# Fitting a nanobody to an HPt domain

A phenylalanine juts from a helix of the target, an HPt domain-containing protein from Phyllobacteriaceae, with aliphatic side chains and acidic residues for neighbours.

Target sequence: MLALFVQQALSVRDKIVDADLKDRLLLAHGLKGSARGVGAFAIADCATEIERSPEDGQTLKRLGKLIDEVRDFIAAINR

Starting nanobody: QVQLQESGGGLVQPGGSLRLSCAASGSVSSIKFMGWYRQPPGKQREWVATILSGDLQLYADSVKGRFAISRDNAKNTVYLQMNDLKPEDTAVYYCNAYSSSSTSWGQGTQVTVSS

Backbone model:
Amino acid sequence: MLALFVQQALSVRDKIVDADLKDRLLLAHGLKGSARGVGAFAIADCATEIERSPEDGQTLKRLGKLIDEVRDFIAAINR
Amino acid sequence: QVQLQESGGGLVQPGGSLRLSCAASGSVSSIKFMGWYRQPPGKQREWVATILSGDLQLYADSVKGRFAISRDNAKNTVYLQMNDLKPEDTAVYYCNAYSSSSTSWGQGTQVTVSS
Repeated sequence: MLALFVQQALSVRDKIVDADLKDRLLLAHGLKGSARGVGAFAIADCATEIERSPEDGQTLKRLGKLIDEVRDFIAAINR
Repeated sequence: QVQLQESGGGLVQPGGSLRLSCAASGSVSSIKFMGWYRQPPGKQREWVATILSGDLQLYADSVKGRFAISRDNAKNTVYLQMNDLKPEDTAVYYCNAYSSSSTSWGQGTQVTVSS
């Protein structure tokens, strides 16, 4: 369900930048699976890159931007 | 105002493919999202796919793996590539564009999947 995914994704967005490496990898892995389940493949690919390069700040920033776009889309269609 | 014009609909056999196009004109810089909906005969309009900024596409469960949405920003046009079409994909397909305060709709294009 897309709405449940967005709730999880927002939680990940808020936590992942400040997480230590172990928690960051766990957050990215969980988000990757959920994103694939709802067809959000750009988010899943971004989460995969974080698993490979967890200290890459540009990838973390891109993930946050993609998650914000899905949030905005859900808000738009629920009006 | 944003104006939308769909094209590419038609009659196709099961298993076939079609590509729908939706050309946007007018206040195109105000568009945040573009997407496709469909209205099957006798049913309510249902969401099919949306393309967000960047490379993010979202799909309804019923079309995942068969349909692909894409965009050509130079032409202000969004496409829906529909593969492995089934009779249940028969519907009027509508393009929409969402801005911060309003939604624009096209007139619709008929897709009929029949033997």

That phenylalanine is target Phe73, initially surrounded by the nanobody's Phe33, Trp47, Thr50, Leu52 and Leu58. Target residues are always identified as such, and numbering runs sequentially along each chain, following no antibody scheme. Every structure and effect on binding here is computed, not measured. Each mutant is made from, and compared with, the incumbent, the best design so far.

## Gly54→Ser/Leu56→Ile/Tyr98→His

In CDR2, Gly54 has no steady partner, while Leu56 rests on target Ala40, Ala42, Ile43, Leu66 and Val70. Tyr98 in CDR3 meets target Ala76. Would these replacements be a gain or a loss for binding?

Prediction: A gain, and this mutant becomes the incumbent. Ser54 hydrogen-bonds to target Glu69 through both backbone and side chain, Ile56 keeps most of the hydrophobic patch, and His98 only grazes target Ala76. The new bonds plausibly help, though no replacement is tested alone.

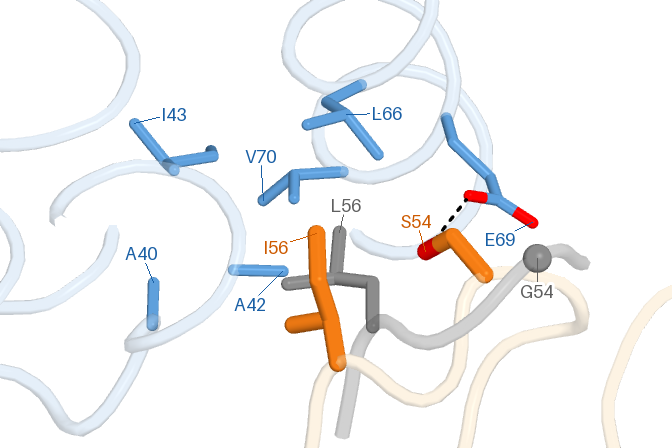
Leu56→Ile and Gly54→Ser, with old side chains gray and new ones orange, beside target Ile43, Leu66 and Glu69 in blue. The close-ups each come from a single predicted structure, whose polar contacts are dashed; only those that persist from model to model count as bonds in the text.

## Ser53→Gln/Ser54→His/Leu58→Asp

Both CDR2 serines hydrogen-bond to target Glu69, and Leu58 lies against target Leu2 and Phe73. Would this mutant be a stronger or a weaker candidate?

Prediction: Much weaker, it seems. No reliable pose emerges. Larger side chains may disrupt the serines' bonds, and aspartate brings charge to a greasy surface.

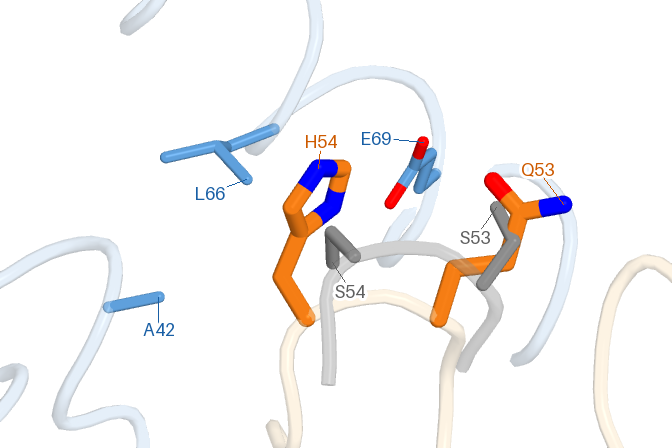
Ser54→His and Ser53→Gln near target Ala42, Leu66 and Glu69.

## Thr50→Lys/Gln57→His/His98→Val

Thr50 in CDR2 contacts target Phe73, while Gln57 and His98 skim target Gly39 and Ala76, respectively. Would you expect these replacements to help engagement?

Prediction: No, they should hinder it greatly. The nanobody's placement becomes uncertain, perhaps because a long, charged lysine fits poorly against the aromatic ring.

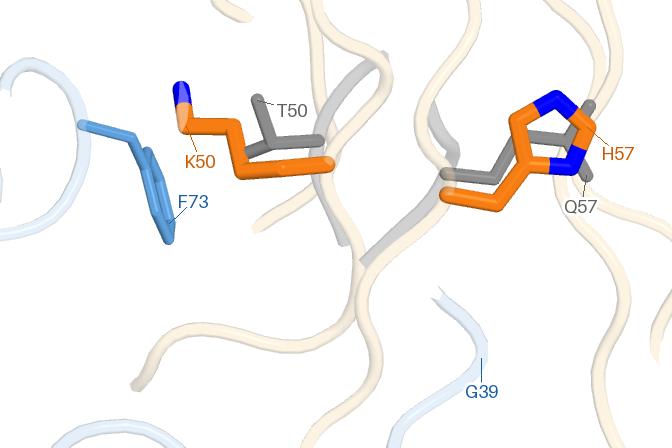
Gln57→His and Thr50→Lys with target Gly39 and Phe73.

## Ser53→Val/Ser54→His/Ile56→Gly

The serines hold target Glu69, and Ile56 covers the patch around target Ile43. Which better describes this mutant: a stronger binder than the incumbent, or a weaker one?

Prediction: A far weaker one, without a settled pose. Losing both hydroxyls and the isoleucine side chain probably removes polar and hydrophobic anchors together.

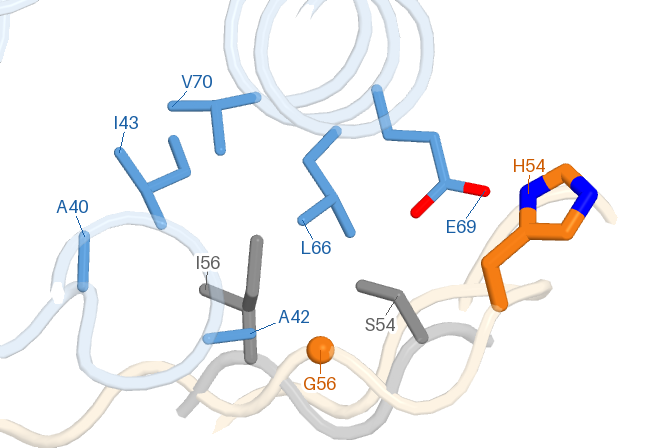
Ile56→Gly and Ser54→His beside target Ile43, Leu66 and Glu69.

## Ile31→Leu/Ser53→Ala/Gln57→Pro

Ile31 in CDR1 makes no lasting contact, Ser53 bonds to target Glu69, and Gln57 brushes target Gly39. Is this a gain or a loss for binding?

Prediction: A gain, and all three replacements carry forward. Ala53 keeps the backbone bond, suggesting that the hydroxyl is dispensable. Leu31 stays uninvolved, and Pro57 skims target Val38 and Gly39. Elsewhere, the nanobody's Lys32 gains a salt bridge to target Asp72, and its Lys64 settles against target Val38. Proline may help by stiffening the loop.

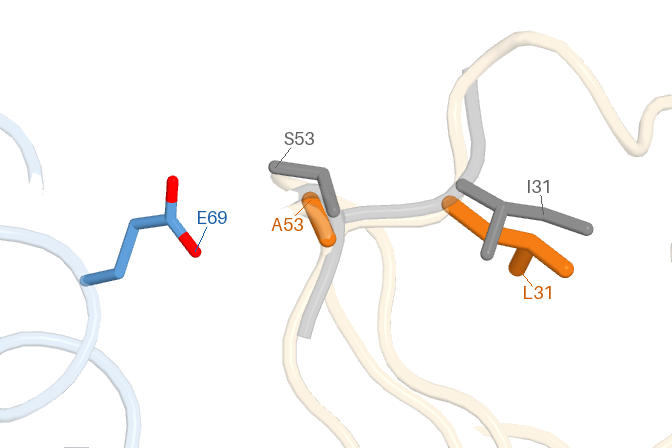
Ser53→Ala and Ile31→Leu, shown with target Glu69.

## Ala53→Ser/Ile56→Leu/Pro57→Gln

Ala53's backbone bonds to target Glu69; Ile56 touches target Ala40, Ala42, Ile43 and Leu66; Pro57 grazes target Val38 and Gly39. Would restoring the starting residues make a stronger or a weaker candidate?

Prediction: Much weaker, it seems. Ser53 trades the backbone bond for a side-chain one, Leu56 misses target Leu66, and Gln57 brushes only target Gly39. Isoleucine's branching and proline's rigidity may seat the loop better.

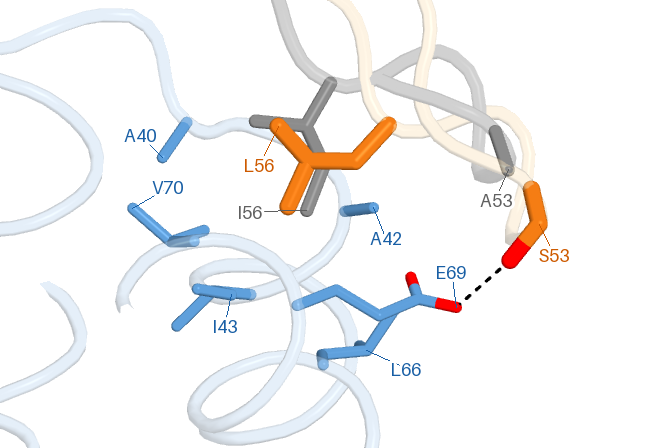
Ile56→Leu and Ala53→Ser near target Ile43, Leu66 and Glu69.

## Phe33→Tyr/Ser54→Lys/His98→Trp

Phe33 in CDR1 leans on target Phe73 and Ala76, His98 also meets that alanine, and Ser54 bonds to target Glu69. Should these replacements help the nanobody engage?

Prediction: No, they should hinder it severely. No dependable arrangement appears. All three side chains grow, so crowding is a reasonable guess.

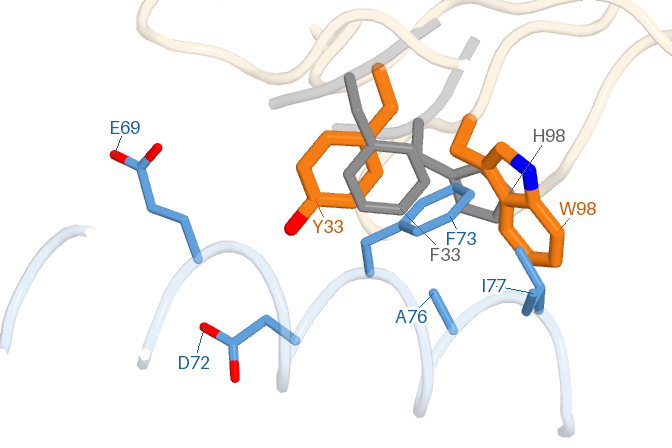
Phe33→Tyr and His98→Trp beside target Asp72, Phe73 and Ala76.

## Phe33→Ala/Ser54→Arg/Leu58→Ile

Phe33 and Leu58 both touch target Phe73, while Ser54 holds target Glu69. Is this a stronger binder than the incumbent, or a weaker one?

Prediction: A much weaker one, with its position unresolved. Alanine probably leaves a gap beside the ring. Arginine complements glutamate in charge, but may be too long to reproduce serine's bonds.

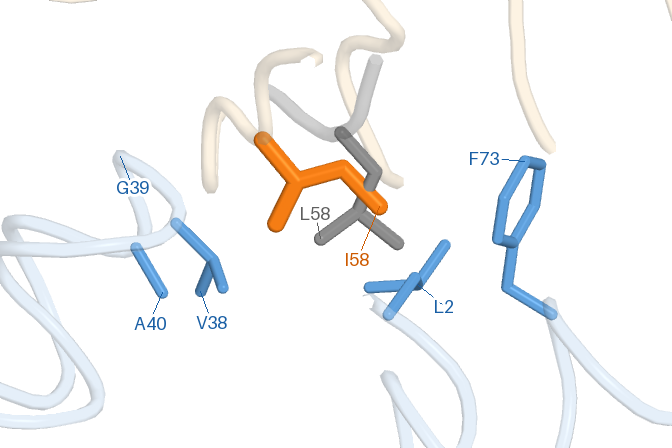
Leu58→Ile among target Leu2, Ala40 and Phe73.

## Phe33→Gly/Leu52→Pro/Ser54→Arg

Leu52 in CDR2 spans target Glu69, Val70 and Phe73. Phe33 shares that phenylalanine, and Ser54 that glutamate. Would binding gain or lose?

Prediction: It would lose heavily, and no convincing complex forms. Glycine and proline likely strip away hydrophobic cover, and proline may also distort the backbone.

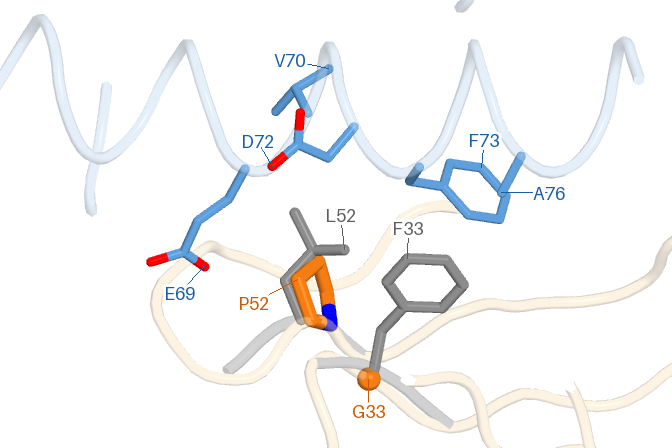
Leu52→Pro and Phe33→Gly, overlaid on the incumbent's pose, with target Glu69, Val70 and Phe73.

## Phe33→Tyr/Ser54→Thr/Pro57→Val

Phe33 contacts target Phe73 and Ala76, Ser54 bonds to target Glu69, and Pro57 skims target Val38 and Gly39. Do these modest changes make a stronger or a weaker candidate?

Prediction: Far weaker, it seems. Tyr33 loses target Ala76, the backbone bonds from positions 53 and 54 vanish, and Lys32's salt bridge breaks. Thr54 keeps a side-chain bond and reaches target Leu66, Val57 meets target Gly39, and Ile56 adds target Val70. The extra packing apparently cannot repay the lost polar contacts.

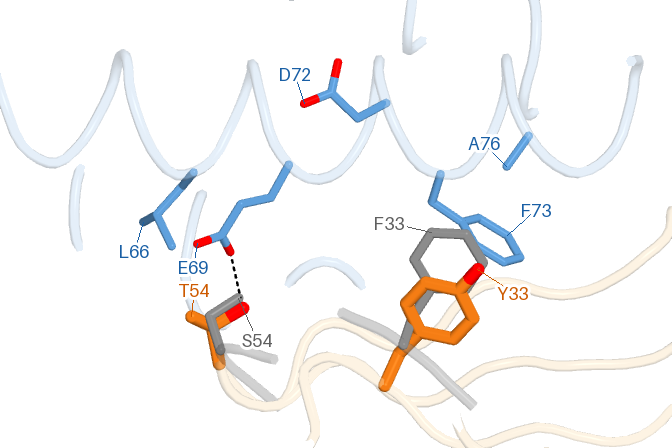
Ser54→Thr and Phe33→Tyr near target Leu66, Glu69 and Phe73.

## Leu52→Trp/Ala53→Tyr/Ile56→Leu

Leu52 sits against target Glu69, Val70 and Phe73, Ala53 bonds to that glutamate, and Ile56 covers the patch around target Ile43. Would you expect better engagement?

Prediction: No, it should suffer badly. The pose is unreliable, possibly because two large aromatics overfill the space between CDR2 and the helix.

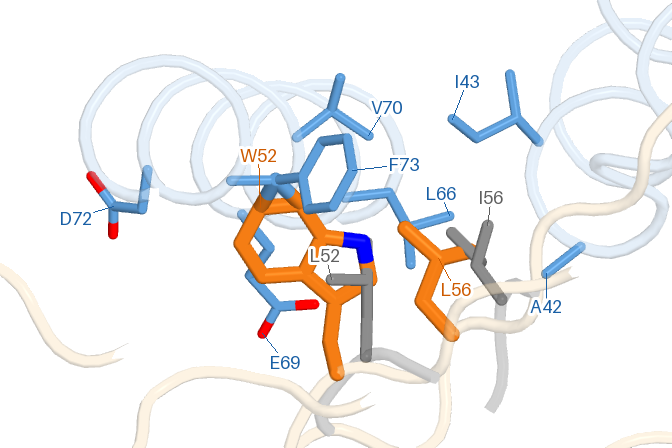
Ile56→Leu and Leu52→Trp with target Ile43, Val70 and Phe73.

## Thr50→His/Leu52→Ile/Tyr59→Asp

Thr50 and Leu52 press on target Phe73, whereas Tyr59, also in CDR2, has no consistent target partner. Which fits this mutant: stronger binder or weaker?

Prediction: A far weaker binder, lacking a clear docking position. Histidine may crowd the ring, although losing Tyr59 could also unsettle the nanobody itself.

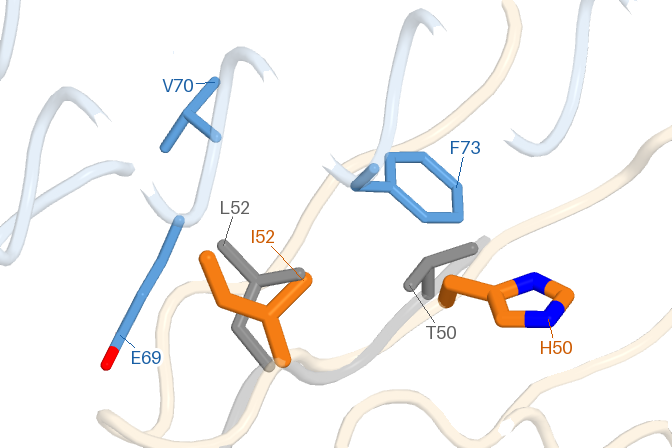
Leu52→Ile and Thr50→His beside target Glu69, Val70 and Phe73.

## Thr50→Leu/Ile56→Gly/His98→Val

Thr50 touches target Phe73, Ile56 the patch around target Ile43, and His98 target Ala76. Would these replacements be a gain or a loss?

Prediction: A large loss, leaving no trustworthy pose. Glycine presumably uncovers the hydrophobic patch, and leucine, though nonpolar, may be too bulky for position 50.

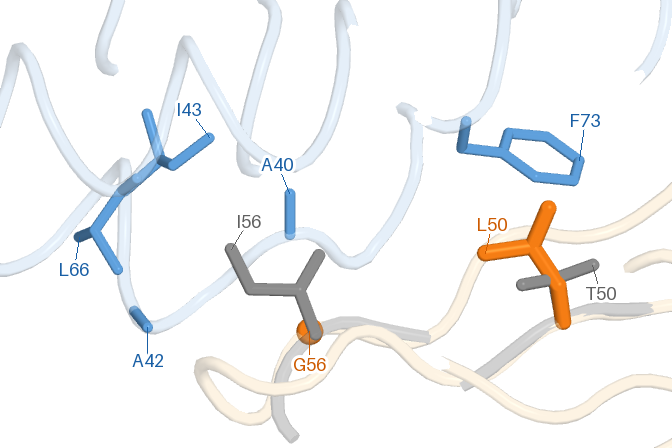
Ile56→Gly and Thr50→Leu, overlaid on the incumbent's pose, with target Ile43, Leu66 and Phe73.

## Thr50→Pro/Ser54→Phe/Tyr59→Arg

Thr50 meets target Phe73, Ser54 bonds to target Glu69, and Tyr59 has no steady contact. Is the mutant a stronger or a weaker candidate?

Prediction: Much weaker, it seems, and its orientation is uncertain. Phenylalanine cannot supply serine's hydroxyl bond, and proline may disturb the strand entering the loop.

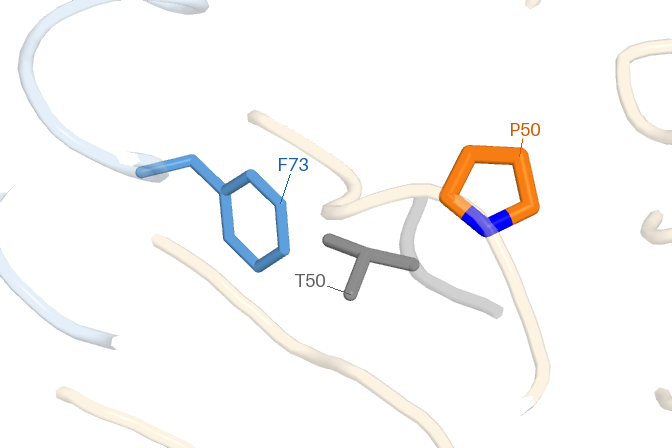
Thr50→Pro, overlaid on the incumbent's pose, beside target Phe73.

## Lys32→Tyr/Ser54→Pro/Leu58→Asn

Lys32 in CDR1 pairs with target Asp72, Ser54 with target Glu69, and Leu58 with target Phe73. Should these replacements help engagement?

Prediction: No, they should hinder it sharply. No firm placement emerges. Tyrosine lacks the charge, proline lacks both hydroxyl and backbone NH, and asparagine is polar, so all three interactions may suffer.

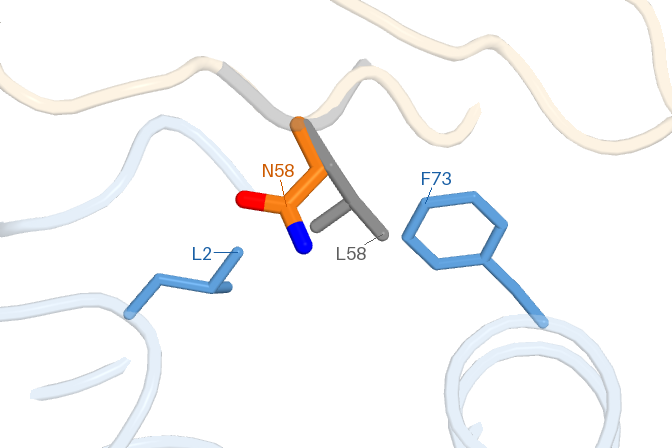
Leu58→Asn, overlaid on the incumbent's pose, near target Leu2 and Phe73.

## Leu52→Lys/Ser54→Arg/Ile56→Tyr

Leu52 and Ile56 cover a nonpolar stretch including target Ile43, Val70 and Phe73, while Ser54 holds target Glu69. Is this binder stronger or weaker than the incumbent?

Prediction: Far weaker, with no well-defined complex. Any attraction to the target's acidic residues seems outweighed by the cost of forcing charge and bulk into the interface.

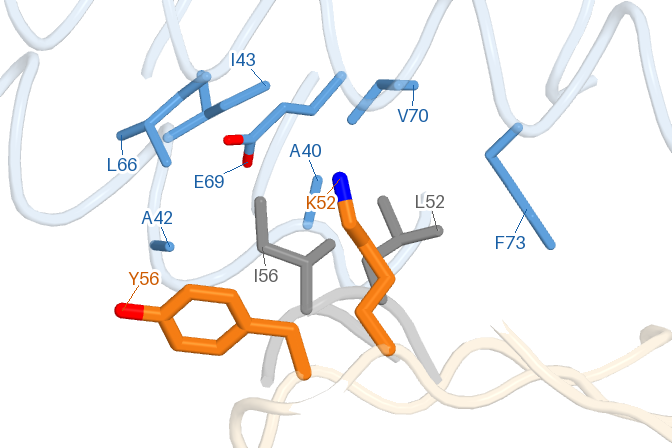
Ile56→Tyr and Leu52→Lys with target Ile43, Glu69 and Phe73.

## Phe33→Tyr/Ala53→Lys/Pro57→Tyr

Phe33 rests on target Phe73 and Ala76, Ala53 bonds to target Glu69, and Pro57 brushes target Val38 and Gly39. Is this a gain or a loss for binding?

Prediction: A loss. Lys53 preserves the backbone bond and Tyr57 makes only glancing contacts, but Tyr33 again loses target Ala76. Ile56 exchanges target Ala42 for Val70, and Lys64 leaves target Val38. Lys32's salt bridge also breaks again, hinting that the added hydroxyl at position 33 shifts CDR1.

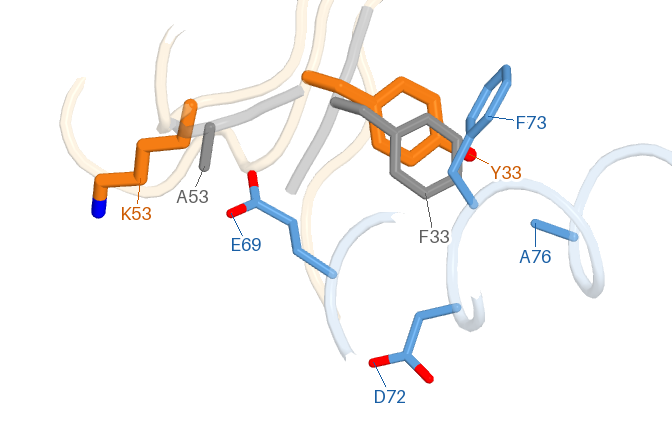
Phe33→Tyr and Ala53→Lys near target Glu69, Asp72 and Phe73.

## Phe33→Asn/Leu52→Ile/Leu58→Phe

All three original residues touch target Phe73, and Leu52 also meets target Glu69 and Val70. Would this be a stronger or a weaker candidate?

Prediction: Weaker, it seems. Phe58 spreads across target Leu2, Ala40, Val70 and Phe73, but Asn33 hardly reaches the helix and Ile52 loses target Val70. Ala53 and Lys64 lose their hydrogen bonds, and Ile56 leaves target Leu66. Broader packing at one position apparently cannot offset loosening elsewhere.

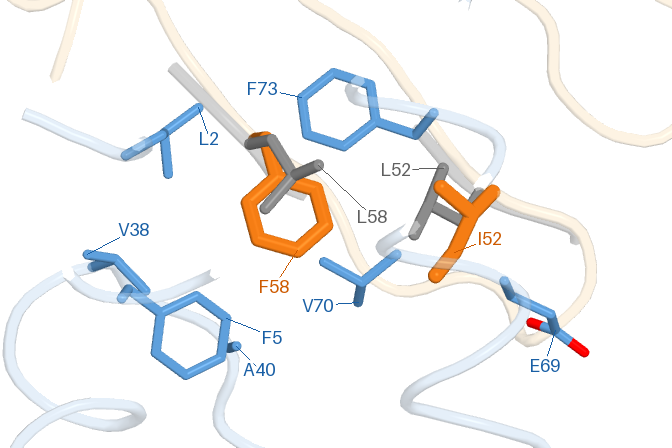
Leu52→Ile and Leu58→Phe among target Leu2, Val70 and Phe73.

## Met34→Val/Asp55→Gly/Ser101→Thr

These residues lie in CDR1, CDR2 and CDR3, respectively, and none touches the target consistently. Would you expect replacing them to help engagement?

Prediction: Yes, it should help, and this mutant becomes the incumbent. The new residues make no steady contact either, and Ala53 loses its backbone bond to target Glu69, so the contacts do not explain the gain.

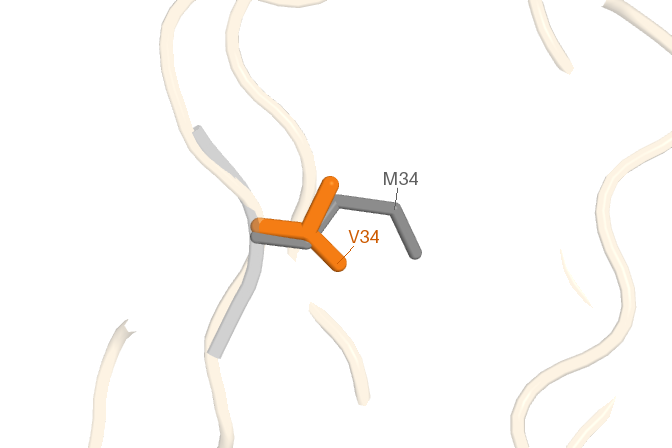
Met34→Val, with no target residue close enough to draw.

## What this target wants from a binder

The best design carries Ile31→Leu/Met34→Val/Ser53→Ala/Gly54→Ser/Asp55→Gly/Leu56→Ile/Gln57→Pro/Tyr98→His/Ser101→Thr. It is predicted to bind far better than the start, with moderate confidence in the modelled interface.

Final sequence: QVQLQESGGGLVQPGGSLRLSCAASGSVSSLKFVGWYRQPPGKQREWVATILASGIPLYADSVKGRFAISRDNAKNTVYLQMNDLKPEDTAVYYCNAHSSTSTSWGQGTQVTVSS

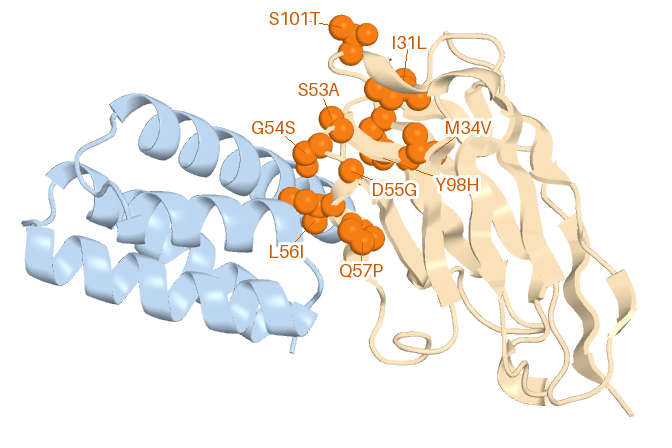
The final complex, with the target pale blue, the nanobody pale orange and side chains that differ from the start as orange spheres.

The predictions favor a largely hydrophobic collar around target Phe73: aromatic Phe33 and framework Trp47, compact Thr50, and aliphatic Leu52 and Leu58. Beside it, they favor branched Ile56 on target Ala40, Ala42, Ile43 and Leu66.

The preferred polar anchors are a small hydrogen-bond donor, Ser54, for target Glu69 and a positive Lys32 for target Asp72. Framework Lys64 bonds to the backbone of target Gly37 and rests on target Val38.

Because replacements always come in groups, individual preferences remain inferences. Still, the predictions argue against charge or proline in the collar, extra bulk at positions 50, 52 and 54, tyrosine or a small residue at 33, and glycine at 56. They favor preserving the collar while making small adjustments in the loops around it.